# Nanobody substitutions against a PemK/MazF family toxin

The target is a type II toxin-antitoxin system PemK/MazF family toxin from Coprobacillaceae.

Target sequence: MIGKIVKIRTPYYDRLSKTTKFKLRPGLVIGNYGLTDSDYIVLPVSKVSDKRMRHPKYDLEIDPKDFPLSNLKVYSFIRCHKQTPIPKANVSGVISDFKEVYFEKYMEALSLLEEFDTEKISSAL

Starting nanobody, numbered sequentially: QLQLVESGGGLVQPGGSLRLSCEASGFTFDSLFDGWYRQAPGKQRELVAYITKGGLAWYADSVKGRFTISRDNAKNTVYLQMNSLRPEDTAIYYCAKAYRDESNTLKKYWGKGTPVTVSS

Backbone model:
């Protein structure tokens, strides 16, 4: 799964029904973690619904016109500063083999993540 | 004025070694990463080696164990040490630097390339 853009069942608390519900969100898998290897580490892929919420440094843009084999349908960005552990059971499908088809763009995402992690650690010293 | 200057290419026999250098000038922002690419005649340009801002390196399978990328930040220079060269390593080698401009837009700047020929 590492390097694939996948569909993720993402839980949220629905205040009206007072229950946990799910929505499907794309994410780029960058790792496996956990004592039993039960989680993926993902970078969320967000659709451009509000460009003002885009992080100027760490949101990496993916235009489907330039990246047709990404299988993303709309202008998107990889949120390289929002790495998140996700249970493997929450992955419902593969959107694309992104690392294989767009290796350089995948490496750009990893480099942005590295830079963010370095800033985050430095700011905590 | 942005500038990347490659050097160290040339003609070498199989099994030989070369050290490529890429000296950068005019970049006012830190690089995000540096890479060495190559393009053989009739082939697409391919990424050979890549070094992150933090110094983590990646290599294409075809060059692992033979090539080493490194960086000297004091000299603004990135190196590619190429050992155990093979005829299939024959290509024009380009360095590239990814950086952010003043608008935080990620840009890639390419050197002009340095030819490497491995031939007996």
């Amino acid at each position: 799964m590492i390097g694939k853009i996948v569909k993720i069942r993402t839980p949220y608390y629905d205040r009206l029904s007072k229950t946990t519900k799910f929505k499907l969100r794309p994410g780029l898998v960058i790792g496996n973690y956990g004592l039993t290897d039960s989680d993926y580490i993902v970078l969320p892929v967000s659709k451009v619904s509000d460009k003002r919420m885009r992080h100027p440094k760490y949101d990496l843009e993916i235009d489907p016109k330039d990246f047709p084999l990404s299988n993303l349908k709309v202008y998107s960005f990889i949120r390289c500063h929002k790495q998140t552990p996700i249970p493997k059971a929450n992955v419902s499908g593969v959107i694309s083999d992104f690392k294989e088809v767009y290796f350089e763009k995948y490496m750009e995402a990893l480099s942005l993540l590295e830079e963010f992690d370095t800033e985050k650690i430095s700011s905590a010293l | 004025q942005l500038q990347l200057v490659e050097s160290g290419g040339g003609l070498v026999q199989p099994g030989g070694s070369l050290r490529l250098s890429c000296e950068a000038s005019g970049f006012t922002f830190d690089s995000l990463f540096d890479g060495w690419y190559r393009q053989a005649p009739g082939k697409q340009r391919e990424l050979v080696a890549y070094i992150t801002k933090g110094g983590l390196a990646w290599y294409a399978d075809s060059v692992k164990g033979r090539f080493t990328i490194s960086r000297d930040n004091a000299k603004n220079t990135v190196y590619l040490q190429m050992n155990s060269l093979r005829p299939e390593d024959t290509a024009i080698y380009y360095c590239a630097k990814a950086y952010r401009d003043e608008s935080n837009t990620l840009k890639k700047y390419w050197g002009k390339g340095t030819p490497v020929t491995v031939s007996s």

All structures and binding effects here are computed predictions, untested by experiment.

## Tyrosine in place of Thr52, glutamate in place of Trp58

Binder Thr52 hydrogen-bonds to target Glu114, and binder Trp58 rests on target Phe103 and Met107. Replacing both greatly reduces predicted binding, so the starting design remains the current lead. No reliable pose emerges; crowding or lost nonpolar contact could be responsible.

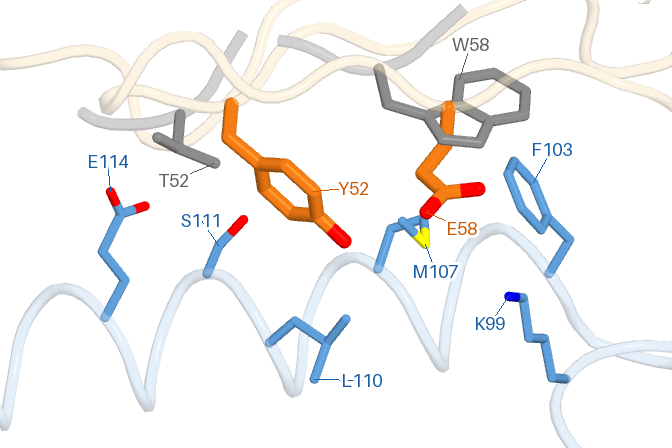
Tyrosine in place of Thr52 and glutamate in place of Trp58 (old side chains gray, new orange), with target Phe103, Met107 and Glu114 (blue). Only one of the repeated predictions is pictured each time, with dashes for its possible hydrogen bonds; a bond that most other predictions lack is treated as absent in the text.

## Glutamine in place of Thr52

This variant changes only the threonine against target Glu114. Predicted binding is sharply reduced. The pose is uncertain, but glutamine may be too long to reproduce threonine's hydrogen bond.

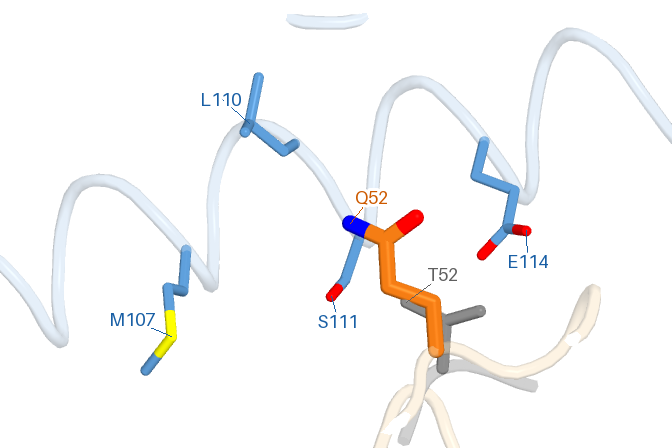
Glutamine in place of Thr52, with target Ser111 and Glu114.

## Valine in place of Trp58

The ring covering target Phe103 and Met107 gives way to a small branched group. Predicted binding is reduced. Valine touches the same residues but probably buries less surface, and binder Asp30 now approaches the like-charged target Glu115.

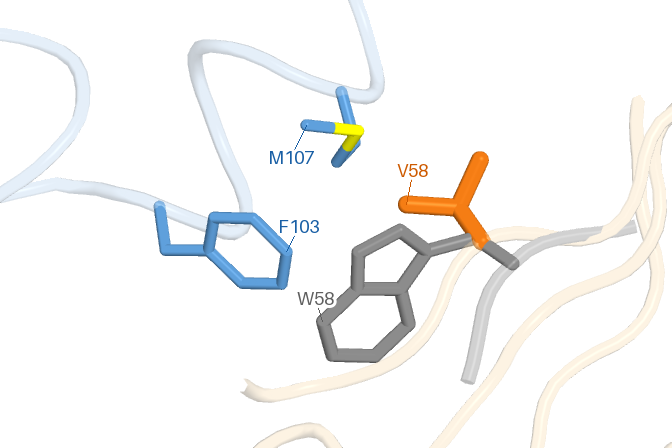
Valine in place of Trp58, with target Phe103 and Met107.

## Alanine in place of Gly54, glycine in place of Arg100

The backbone of binder Gly54 hydrogen-bonds to target Glu114. Binder Arg100 forms a salt bridge with target Glu115 and bonds to the backbone of target Lys57, despite their like charges. Together the substitutions reduce predicted binding. Alanine keeps the backbone bond, but the new glycine has no stable partner, and binder Leu32 and Trp58 lose some packing, which may explain the decline.

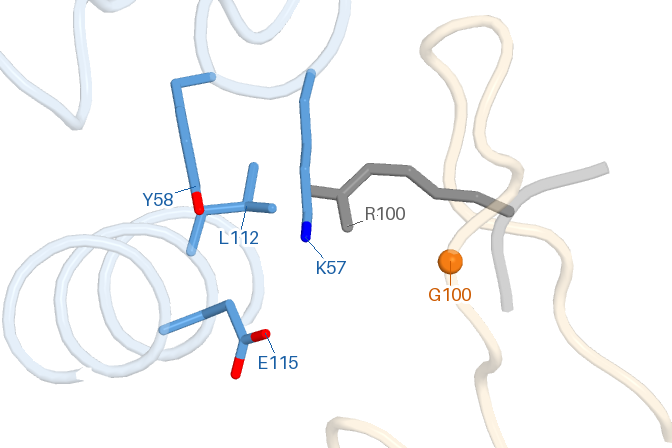
Glycine in place of Arg100, with target Lys57 and Glu115.

## Methionine in place of Arg100, glutamate in place of Leu106

Binder Arg100 reaches target Lys57 and Glu115, while binder Leu106 lies against target Glu108. A large reduction in predicted binding follows, with no dependable pose. Removing a positive charge and adding a negative one probably suits this acidic surface poorly.

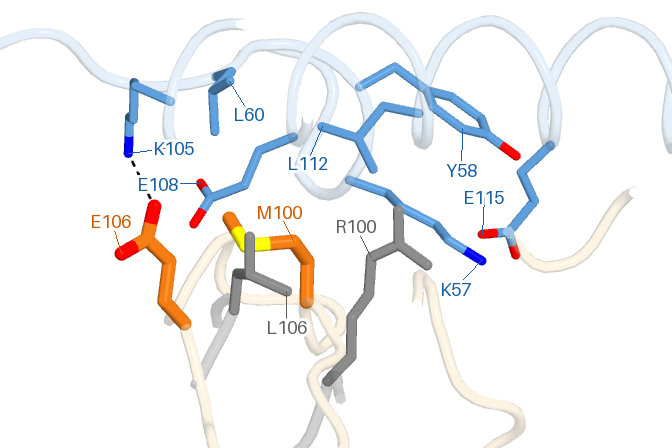
Methionine in place of Arg100 and glutamate in place of Leu106, with target Lys57, Glu108 and Glu115.

## Arginine in place of Tyr50, proline in place of Gly54

Binder Tyr50 lies on target Met107, hydrogen-bonding to its backbone and to target Ser111; binder Gly54 bonds to target Glu114. Predicted binding is reduced. Arginine gains a salt bridge to target Glu114, but proline, lacking an amide hydrogen, loses the backbone bond. That loss and diminished packing by binder Leu32 and Phe33 may outweigh the gains.

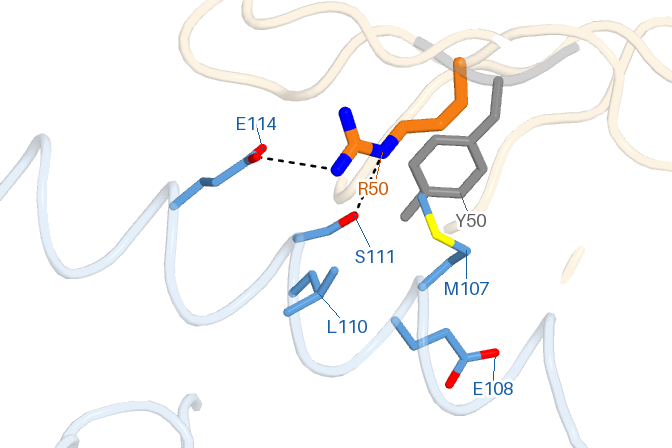
Arginine in place of Tyr50, with target Met107, Ser111 and Glu114.

## Glycine in place of Asn104, aspartate in place of Lys108

Binder Asn104 grazes target Pro56 and Lys57, and binder Lys108 forms a salt bridge with target Glu104. The variant shows greatly reduced predicted binding and cannot be placed reliably. Charge reversal plausibly turns attraction into repulsion, though glycine may also loosen the loop.

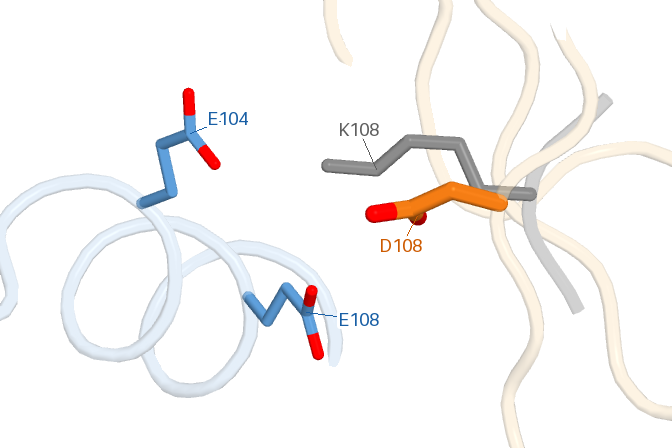
Aspartate in place of Lys108, with target Glu104 and Glu108.

## Arginine in place of Trp58

A flexible, positive side chain replaces the ring on target Phe103 and Met107. This reduces predicted binding. The pose is unresolved, but the charge may be unwelcome on a nonpolar patch near target Lys99.

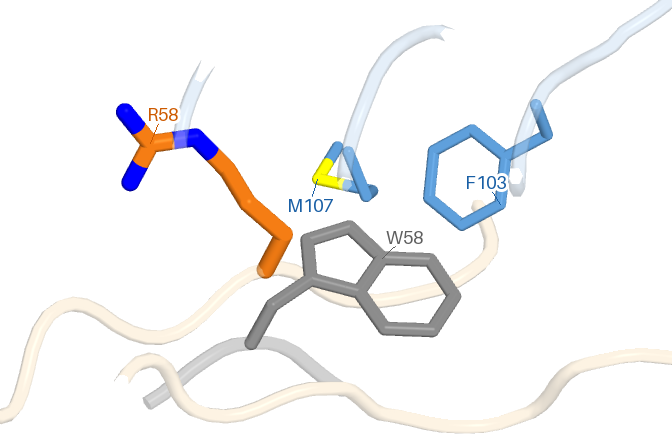
Arginine in place of Trp58, with target Phe103 and Met107.

## Valine in place of Gly54, alanine in place of Lys108

Binder Gly54 and Lys108 engage target Glu114 and Glu104, respectively. Predicted binding is much reduced, and no clear pose results. Alanine cannot form the salt bridge, and valine may strain the CDR2 turn.

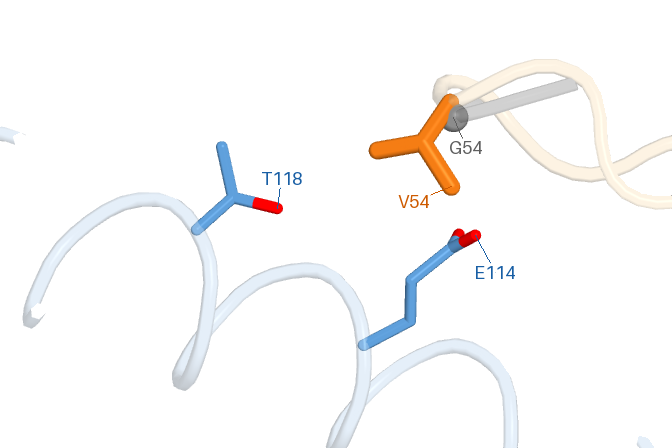
Valine in place of Gly54, overlaid on the current lead's pose, with target Glu114 and Thr118.

## Aspartate in place of Phe33, arginine in place of Gly55

Binder Phe33 leans on target Glu108, while binder Gly55 only skims target Glu114. The pair reduces predicted binding. Aspartate hydrogen-bonds to target Ser111 and arginine stays peripheral. Binder Leu32 loses its packing against target Ser111, Leu112 and Glu115, a likely cost.

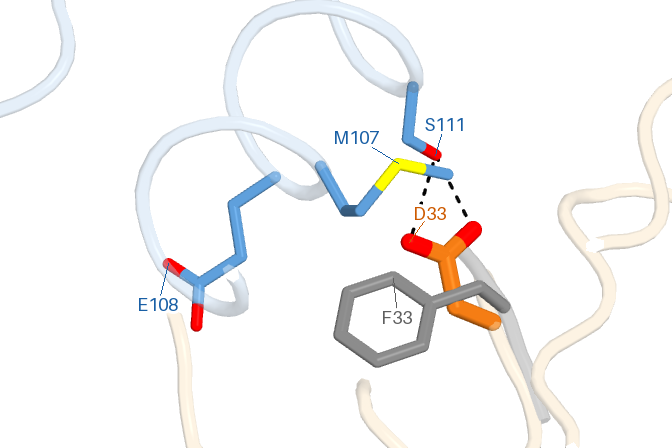
Aspartate in place of Phe33, with target Glu108 and Ser111.

## Glutamate in place of Gly54, asparagine in place of Trp58

Binder Gly54 bonds to target Glu114, and binder Trp58 covers target Phe103 and Met107. Predicted binding is strongly reduced. Without a trustworthy pose, repulsion between the glutamates and lost aromatic packing remain only possibilities.

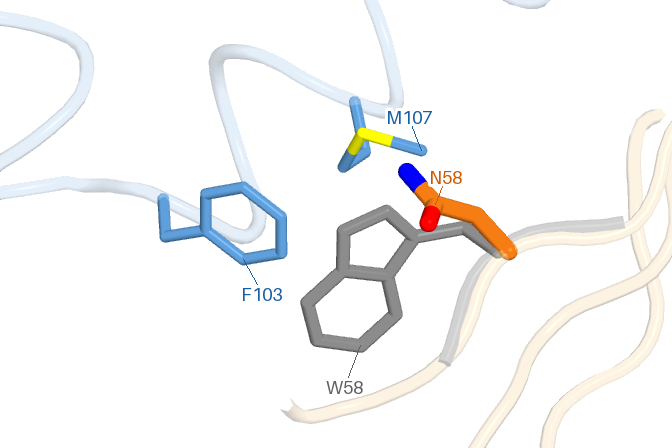
Asparagine in place of Trp58, overlaid on the current lead's pose, with target Phe103 and Met107.

## Serine in place of Tyr50, aspartate in place of Trp58

Both binder aromatics contact target Met107; the tyrosine also bonds to target Ser111, and the tryptophan meets target Phe103. Predicted binding is greatly improved, and this variant becomes the current lead.

Aspartate forms a salt bridge with target Lys99 while still touching Phe103 and Met107. Serine keeps contact with target Met107 but lacks tyrosine's hydrogen bonds. Binder Phe33, Leu47 and Ala60 gain packing against target Met107, Glu104 and Phe103, respectively. Smaller side chains may let the target helix settle closer, although neither substitution can be credited alone.

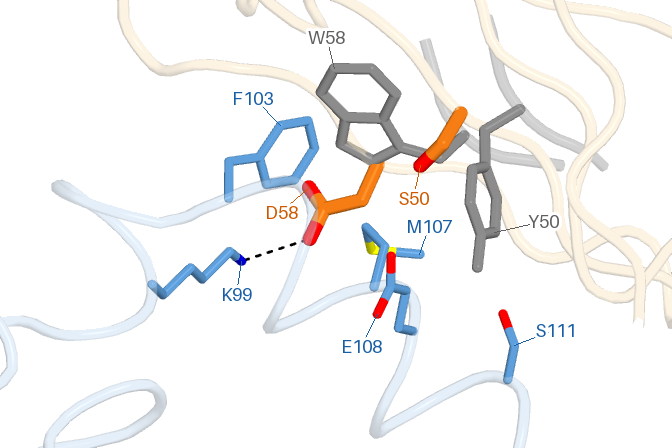
Serine in place of Tyr50 and aspartate in place of Trp58, with target Lys99, Phe103 and Met107.

## Tyrosine in place of Phe33, histidine in place of Lys53

In the current lead, Phe33 sits against target Met107 and Glu108, and Lys53 brushes target Glu114. These substitutions greatly reduce predicted binding. Tyrosine trades target Met107 for Ser111, and the histidine backbone bonds to target Glu114. Losing methionine contact, or positive charge beside an acidic helix, may be to blame.

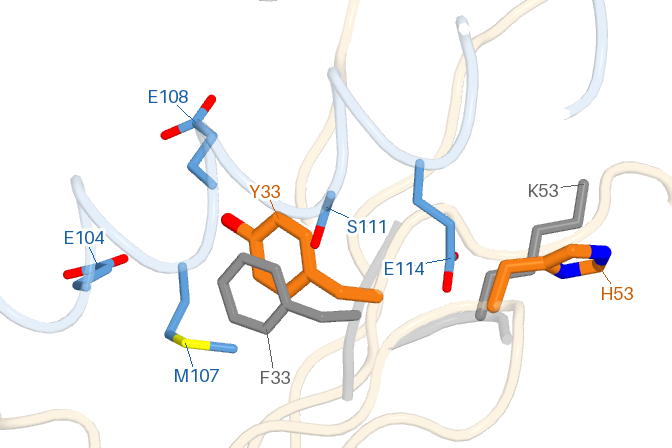
Tyrosine in place of Phe33 and histidine in place of Lys53, with target Met107, Glu108 and Glu114.

## Tyrosine in place of Leu56

Binder Leu56 makes only glancing contact with target Glu114. With tyrosine there, predicted binding is severely reduced and the pose is indeterminate. The leucine's marginal contact does not explain so large an effect.

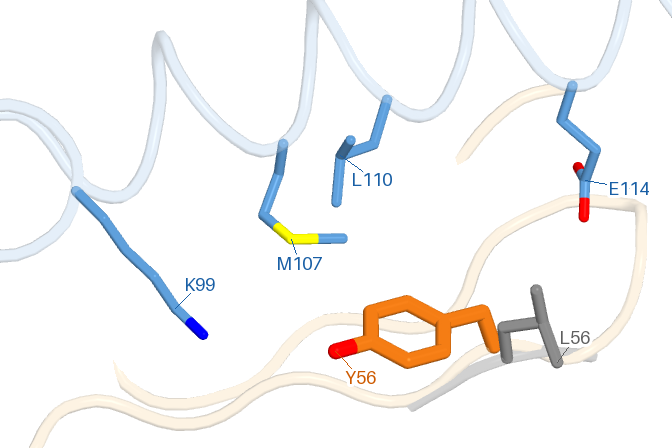
Tyrosine in place of Leu56, overlaid on the current lead's pose, with target Leu110 and Glu114.

## Isoleucine in place of Leu32, arginine in place of Ser50

Binder Leu32 contacts target Ser111 and Leu112, and binder Ser50 touches target Met107. The result is a large reduction in predicted binding, without a credible pose. Arginine may overfill the interface, or isoleucine's branching may fit poorly.

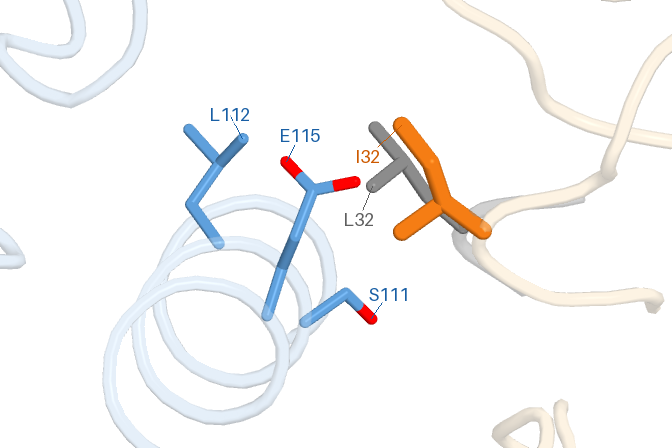
Isoleucine in place of Leu32, overlaid on the current lead's pose, with target Ser111 and Leu112.

## Arginine in place of Tyr59

Binder Tyr59 scarcely reaches target Phe103. Predicted binding is improved, and the substitution joins the current lead. Arginine lies near the like-charged target Lys99, while binder Lys64 no longer does. Exchanging one such pairing for another does not explain the gain.

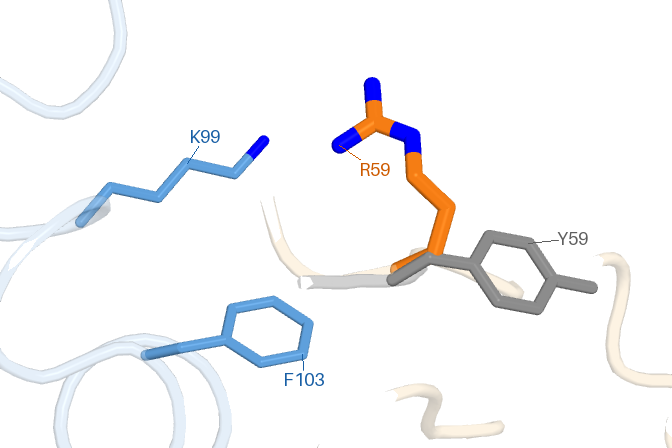
Arginine in place of Tyr59, with target Lys99 and Phe103.

## Phenylalanine in place of Leu32

Binder Leu32 now nestles among target Glu108, Ser111, Leu112 and Glu115. Phenylalanine leaves predicted binding greatly reduced. The pose shifts: the ring meets target Met107 and Glu108, and binder Tyr37 and Leu47 lose packing against target Glu104. The ring is probably too large for leucine's niche.

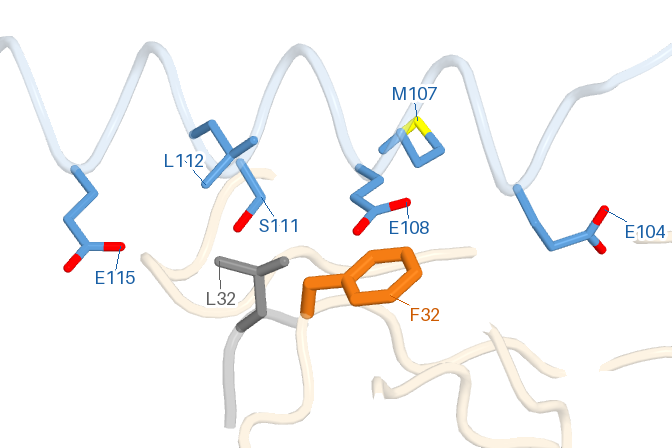
Phenylalanine in place of Leu32, with target Met107, Glu108 and Leu112.

## Glutamate in place of Asp58, glycine in place of Leu106

Binder Asp58 pairs with target Lys99 and touches Phe103 and Met107; binder Leu106 lies across target Glu104 and Glu108. Predicted binding is sharply reduced, with no convincing pose. Glycine removes a packing side chain, and the longer acid may fit less well.

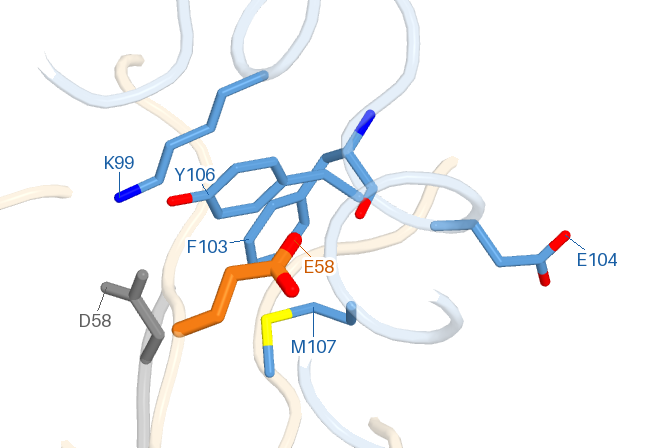
Glutamate in place of Asp58, overlaid on the current lead's pose, with target Lys99, Phe103 and Met107.

## The resulting design

The best design carries serine in place of Tyr50, aspartate in place of Trp58 and arginine in place of Tyr59. Its interface is confidently modelled, and predicted binding is greatly improved over the start.

Final sequence: QLQLVESGGGLVQPGGSLRLSCEASGFTFDSLFDGWYRQAPGKQRELVASITKGGLADRADSVKGRFTISRDNAKNTVYLQMNSLRPEDTAIYYCAKAYRDESNTLKKYWGKGTPVTVSS

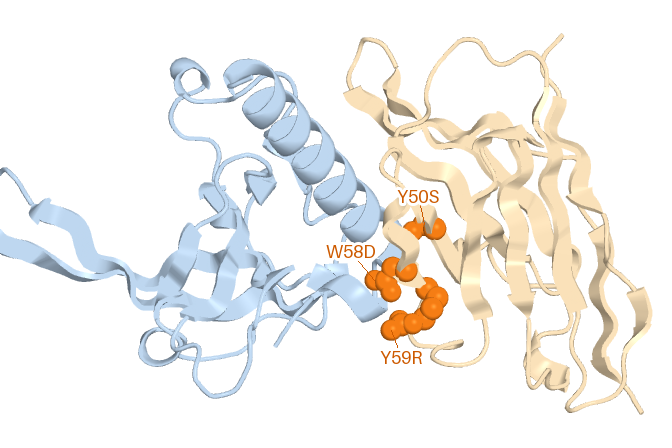
The final complex, with the target pale blue, the binder pale orange and substituted side chains as orange spheres.

The predictions favor a binder that fits closely around target Phe103 and Met107 and complements the surrounding charges. A small residue at binder position 50 together with aspartate at 58, facing target Lys99, serves this patch best. Arginine at binder position 59 helps for unclear reasons.

Binder Leu32, Phe33, Leu47 and Leu106 supply nonpolar packing. Binder Lys53, Arg100 and Lys108 offer positive charge to target Glu115, Glu108 and Glu104, respectively. Binder Thr52 and Gly54 hydrogen-bond to target Glu114, and binder Tyr37 to target Glu104. Many of these roles rest only on modelled contacts or paired substitutions.

The predictions disfavor the bulkier residues tried at binder positions 32, 52 and 56. Less certainly, they argue against replacing binder Gly54, removing the binder's salt-bridging positive charges, or placing acids opposite the target's glutamates.